# Shaping a nanobody against a cupin-family mannose-6-phosphate isomerase

The nanobody covered a patch of strands and adjoining loops on a Pseudomonas mannose-6-phosphate isomerase of the cupin superfamily, a surface where hydrophobic side chains lie among charged ones. All structures and binding outcomes described here came from computation, and none was measured.

Target sequence: MPGRVHTHDKHVDSRILLGTLTNLQYAVSEVETGAWPLYEAHYHGDRYLKQTTNLLRKTSTRVDLSAGEPARMLAGDSYRIERHTFHEAVPLPGLTTCTLVCMHSPAPGSIKVVGVDGYPDVLSFERSEHPGHLFLRHI

Starting nanobody: QVQLQESGGGLVQPGGSLRLSCAASGSISSITIVGWYRQAPGKQREPVAISFTERDLMYAEPVKGRFTISRDNAQNKVYLQMNSLKPEDTAVYYCWLLRLLRSYDSWGQGTQVTVSS

Numbering runs sequentially along each chain, without an antibody numbering scheme. The target's Thr22, Leu24, Tyr26, Glu88 and Val90 lay on strands, as did Trp36 and Arg72, while its Arg4, Leu92 and Pro93 lay in loops. Each variant was compared with the parent sequence, meaning the best design up to that point.

## Around the target's Arg72, Leu92 and Pro93

D56G/W96L changed two binder residues. Asp56 in CDR2 had lain against the target's Arg72 and formed a salt bridge with it, while Trp96 in CDR3 had covered the target's Leu92 and Pro93. The interface was predicted to become far weaker, and the starting sequence remained the parent. The variant could not be placed on the target with confidence. Losing a charge pair and a broad aromatic surface together may have undermined docking, though their shares could not be separated.

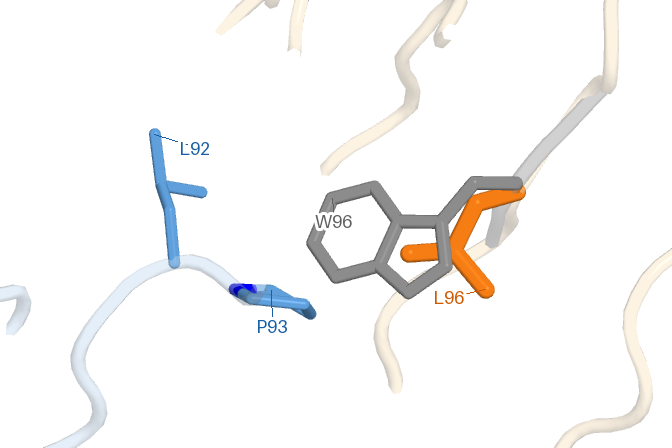
W96L beside target Leu92 and Pro93, with the variant laid onto the earlier design's pose (old side chain gray, new one orange, target residues blue). Dashes in these pictures mark polar contacts in a single prediction; the text follows the consensus of the predictions, so the two can differ.

## CDR3 and CDR1 across the strands

S103G removed the side chain of a CDR3 serine whose backbone hydrogen-bonded to the target's Arg4. Carrying it, the nanobody was predicted to bind better, and this variant became the parent. Gly103 kept the bond. The binder's Arg102 lost its own backbone bond to Arg4, while its Tyr104 gained a hydrogen bond to the target's Tyr119. Glycine's flexibility may have let the loop settle more comfortably.

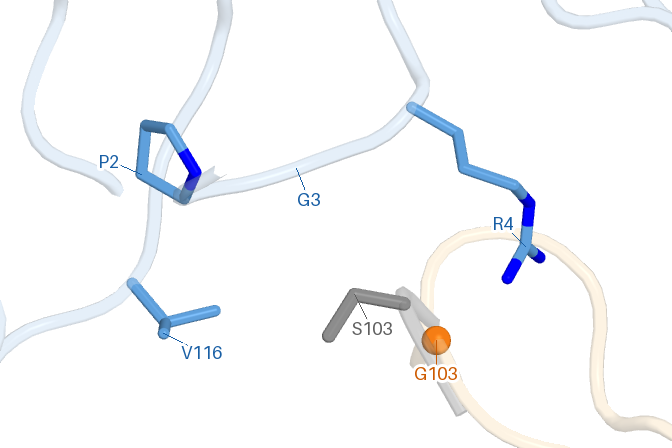
S103G with target Pro2, Gly3, Arg4 and Val116.

L98E/L101G replaced two CDR3 leucines. Leu98 had touched the target's Val90. Leu101 had rested on the target's Tyr26, Trp36 and Leu65, with backbone hydrogen bonds to Tyr26 and Glu88. The variant was modelled to perform on par with the parent and was not kept. Glu98 still touched Val90 and added a salt bridge to Arg4, whereas Gly101 retained only the backbone bonds, and the binder's Tyr104 lost its hydrogen bond. The new charge pair may have offset these losses.

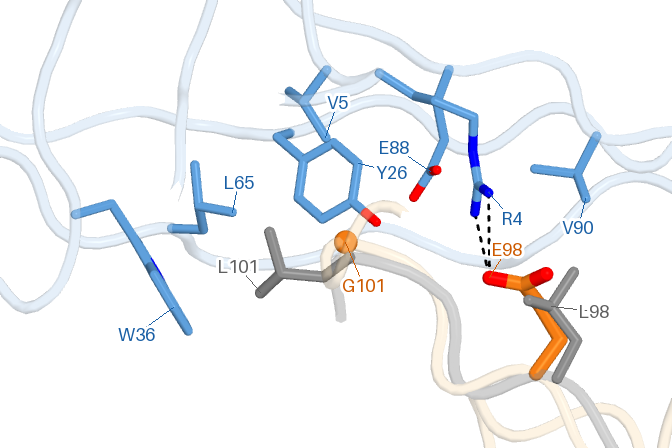
L98E/L101G with target Arg4, Tyr26, Trp36, Leu65, Glu88 and Val90.

I31L/L101A combined a different replacement of Leu101 with a change in CDR1, where Ile31 had contacted the target's Leu24 and Ala67. Against the parent, the pair won on predicted binding, and both mutations were carried forward. Leu31 touched the target's Ala67 and Pro70. Ala101 kept both backbone bonds and the contact with Tyr26, and the binder's Arg102 now lay against Trp36. Meanwhile, its Leu100 left Val90 and its Tyr104 left Tyr119. These exchanges did not clearly explain the gain or assign it to either mutation.

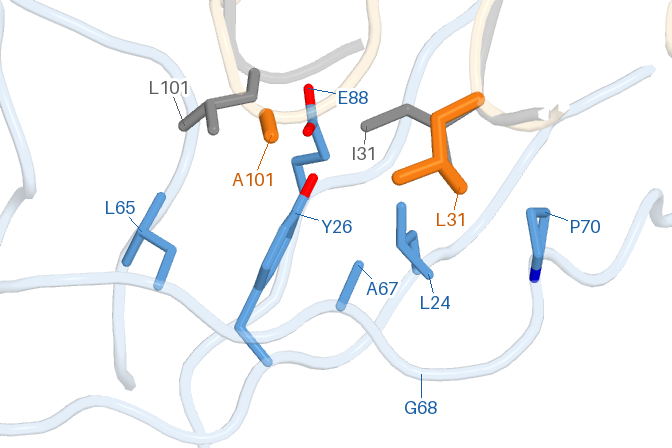
I31L/L101A with target Leu24, Tyr26, Leu65, Ala67, Pro70 and Glu88.

S30R/L98Y altered Ser30 in CDR1, which had no steady contact with the target, and Leu98, which lay on the target's Val90. The model's verdict was a probable gain in affinity, making this the new parent. Arg30 formed a salt bridge with the target's Glu69 and hydrogen bonds to the backbone of Ala67 and Gly68. Tyr98 kept Val90, leaned against Arg4 and hydrogen-bonded to Glu88, although the binder's Leu31 lost Pro70. Both longer side chains reached polar partners, so either or both could have helped.

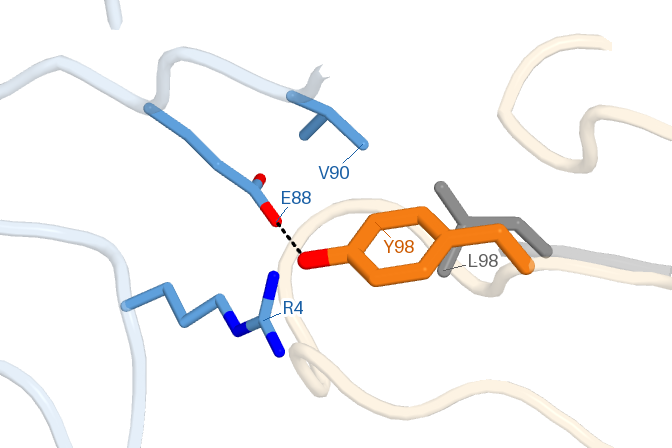
L98Y with target Arg4, Glu88 and Val90.

R30S/Y98E replaced those same residues, the arginine that held the target's Ala67 to Glu69 stretch and the tyrosine spanning its Arg4, Glu88 and Val90. The result was predicted to be a worse binder and was set aside. Ser30 only grazed the target's Pro70. Glu98 paired with Arg4 and touched Val90, but made no bond to Glu88, and the binder's Gly103 lost its bond to Arg4. The new salt bridge apparently could not replace the wider polar network.

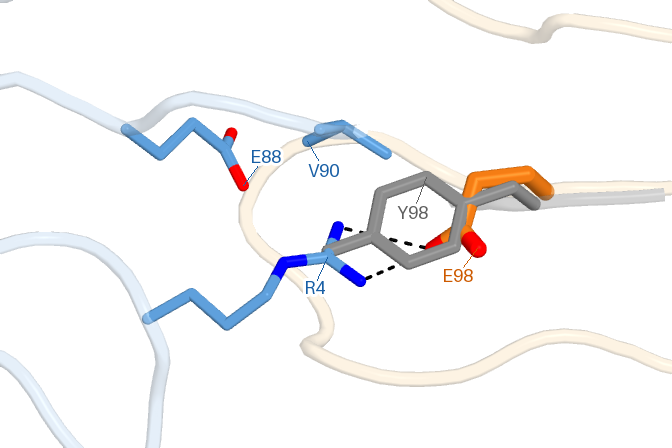
Y98E with target Arg4, Glu88 and Val90.

## The CDR2 margin

L57I changed a binder residue that only brushed the target's Arg72. The modelled interface became neither stronger nor weaker, so the parent stayed. Ile57 was equally peripheral, which probably explains the tie, although the binder's Gly103 lost its bond to Arg4.

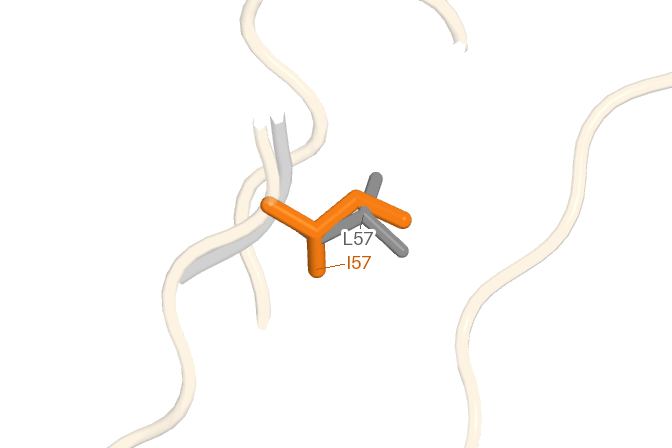
L57I, with no target residue close enough to be drawn.

## CDR3 beside the target's N-terminus

A101L/G103S restored two starting residues. Ala101 had touched the target's Tyr26 and Trp36 and made backbone bonds to Tyr26 and Glu88, while Gly103 had bonded to Arg4. With this pair, the nanobody was expected to bind like the parent, which was retained. Leu101 regained the target's Leu65, and Ser103 hydrogen-bonded to the Arg4 backbone and to Glu88, but the binder's Tyr98 no longer rested on Arg4. In this background, both positions seemed to allow some latitude, unless opposing effects cancelled.

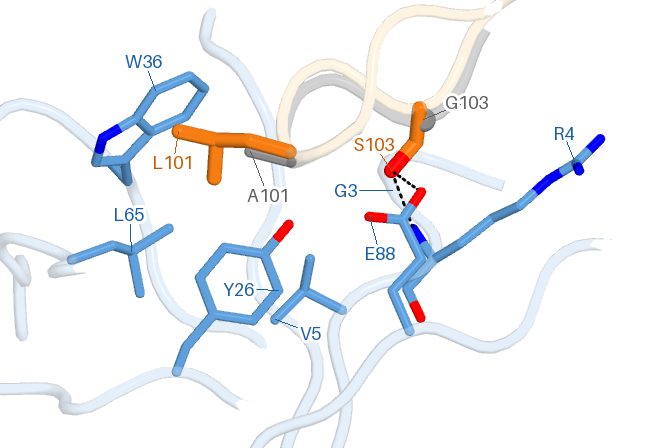
A101L/G103S with target Arg4, Tyr26, Trp36, Leu65 and Glu88.

G103D put a carboxylate on the binder residue whose backbone bonded to the target's Arg4. The variant performed worse than the parent in the prediction and was dropped. Asp103 lost that bond and merely skimmed the target's N-terminus, Val116 and Tyr119, forming no salt bridge. The binder's Tyr98 gained a hydrogen bond to Arg4, but its Ala101 and Arg102 both left Trp36. An unpaired charge near the target's Glu88 may have displaced the loop.

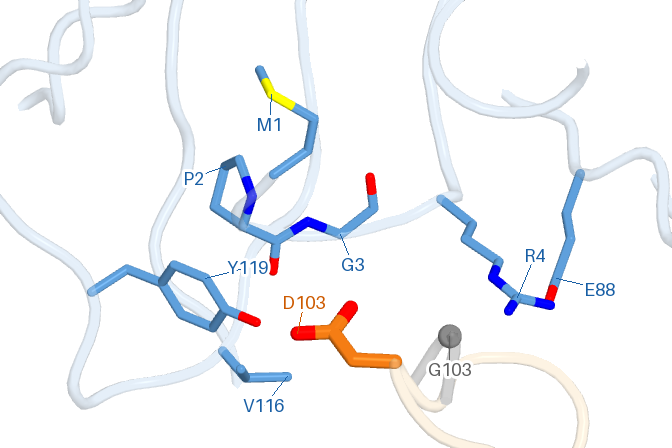
G103D with target Met1 to Arg4, Glu88, Val116 and Tyr119.

## Around the target's Thr22

F52I replaced a CDR2 ring that had rested on the target's Arg72 and Leu92. It likely tied with the parent on computed binding and was not adopted. Ile52 kept Arg72 and traded Leu92 for Thr22, while the binder's Thr53 and Met58 picked up the target's Pro70 and Thr20, respectively. A branched hydrophobic side chain thus seemed an adequate substitute for the ring.

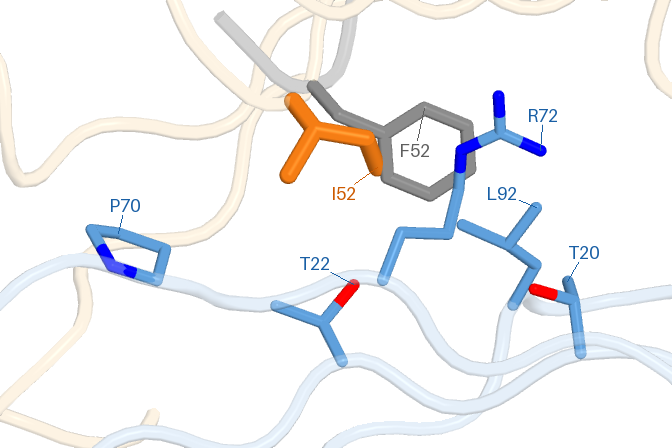
F52I with target Thr20, Thr22, Pro70, Arg72 and Leu92.

I33R/Y98W enlarged Ile33 in CDR1, which had lain on the target's Thr22, and Tyr98, which had engaged its Arg4, Glu88 and Val90. The prediction was a large loss in affinity, leaving the parent in place. Arg33 still touched Thr22 and added a hydrogen bond to it, but Trp98 kept only Val90. The binder's Ala101 lost Trp36, and its framework Trp107 lost Pro93. Crowding, a partly buried charge or the missing tyrosine hydroxyl could each have contributed.

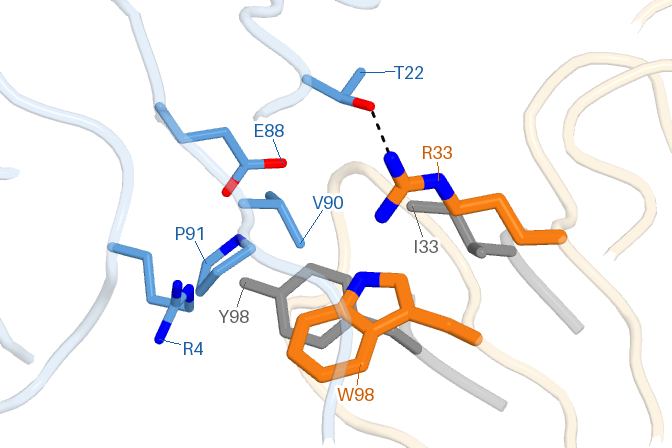
I33R/Y98W with target Arg4, Thr22, Glu88, Val90 and Pro91.

F52S/D56E changed two binder residues that met the target's Arg72: Phe52, which also touched Leu92, and the salt-bridging Asp56. This was computed to be a worse binder and was not pursued. Ser52 made only glancing contacts, and Glu56 bonded to the backbone of Arg72 without forming the salt bridge. Preserving the charge had not preserved the pairing, though the lost hydrophobic cover could equally have caused the decline.

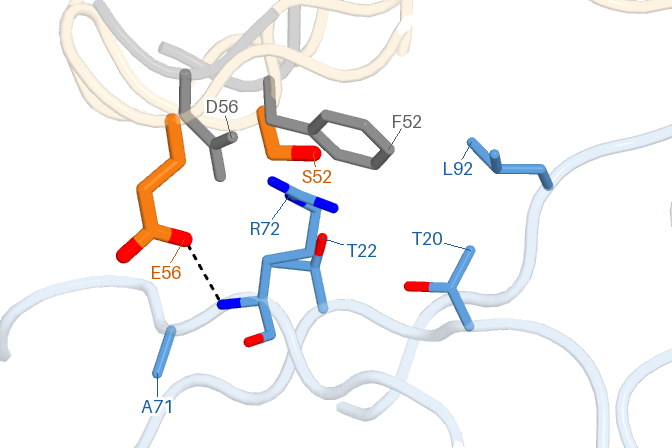
F52S/D56E with target Thr20, Thr22, Ala71, Arg72 and Leu92.

## The target's Trp36 and Leu92

R102Y exchanged the CDR3 arginine lying against the target's Trp36. The interface was predicted to stay about as strong, and the parent was kept. Tyr102 made the same contact, suggesting that this position supplied surface more than charge.

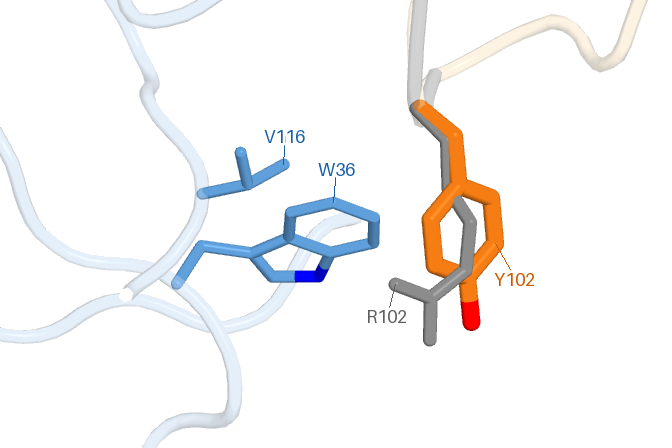
R102Y with target Trp36 and Val116.

M58Q/G103Y altered Met58 in CDR2, which had touched the target's Leu92, and Gly103, with its backbone bond to the target's Arg4. Carrying both, the nanobody was modelled to bind worse, and neither was retained. Gln58 gave up Leu92 for a hydrogen bond to Arg72. Tyr103 lay against the target's Met1 and Gly3 without the Arg4 bond, and the binder's Ala101 lost Trp36. The latter losses echoed G103D, hinting that larger residues disturbed this loop, but the glutamine may also have been costly.

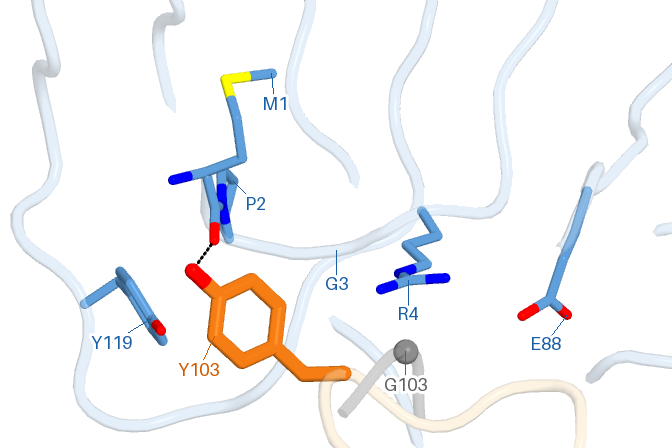
G103Y with target Met1 to Arg4, Glu88 and Tyr119.

I50Y enlarged another CDR2 residue resting on the target's Leu92. The variant was predicted to perform worse than the parent and was discarded. Tyr50 still touched Leu92, but the binder's Met58 no longer did, and its Gly103 lost the Arg4 bond. The ring probably crowded a site that isoleucine had shared with its neighbors.

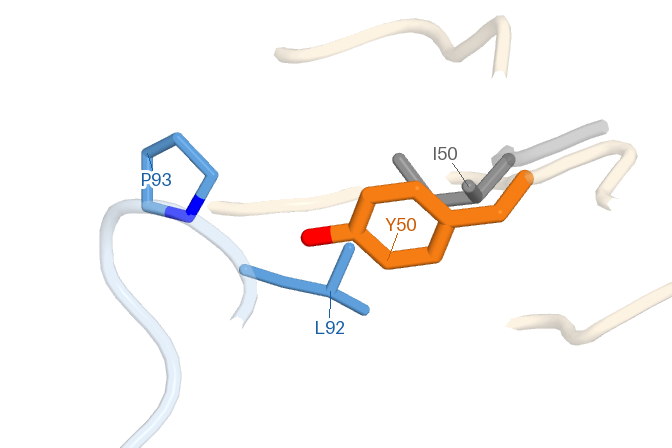
I50Y with target Leu92 and Pro93.

## What the target wants from a binder

The best design carried S30R/I31L/L98Y/L101A/S103G. It had a confidently modelled interface and was predicted to bind far better than the starting nanobody.

Final sequence: QVQLQESGGGLVQPGGSLRLSCAASGSISRLTIVGWYRQAPGKQREPVAISFTERDLMYAEPVKGRFTISRDNAQNKVYLQMNSLKPEDTAVYYCWLYRLARGYDSWGQGTQVTVSS

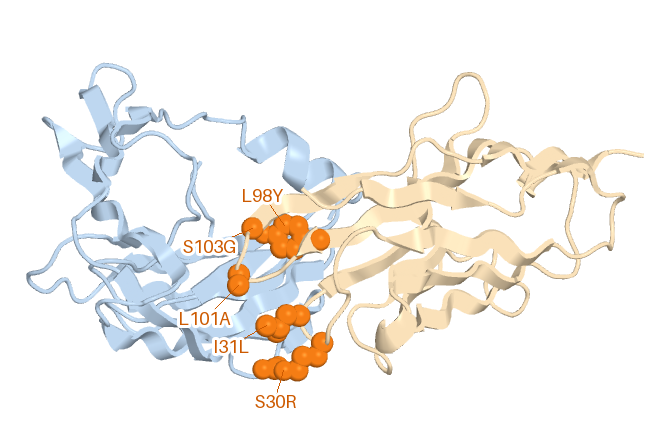
The final complex, with the target pale blue, the binder pale orange and side chains that differ from the start as orange spheres.

The predictions favored hydrophobic cover over the target's Leu92 and Pro93, supplied by the binder's Ile50, Phe52, Met58 and Trp96 with framework Tyr37 and Trp107. Isoleucine served equally well at binder position 52. Around this core, they favored matched polar partners: Asp56 for the target's Arg72, Arg30 for its Glu69 and adjacent backbone, and Tyr98 for its Glu88, Arg4 and Val90. Those three preferences rested on paired mutations.

On the strands, the favored design placed Ile33 on the target's Thr22 and Leu100 on its Leu24. Binder position 101 bonded through its backbone and accepted alanine or leucine, position 102 accepted arginine or tyrosine, and position 103 did best with a small residue, glycine or in one background serine.

The predictions argued against tyrosine at binder position 50 and aspartate at 103. The heaviest predicted penalties came from stripping Asp56 and Trp96 together, and from combining arginine at 33 with tryptophan at 98.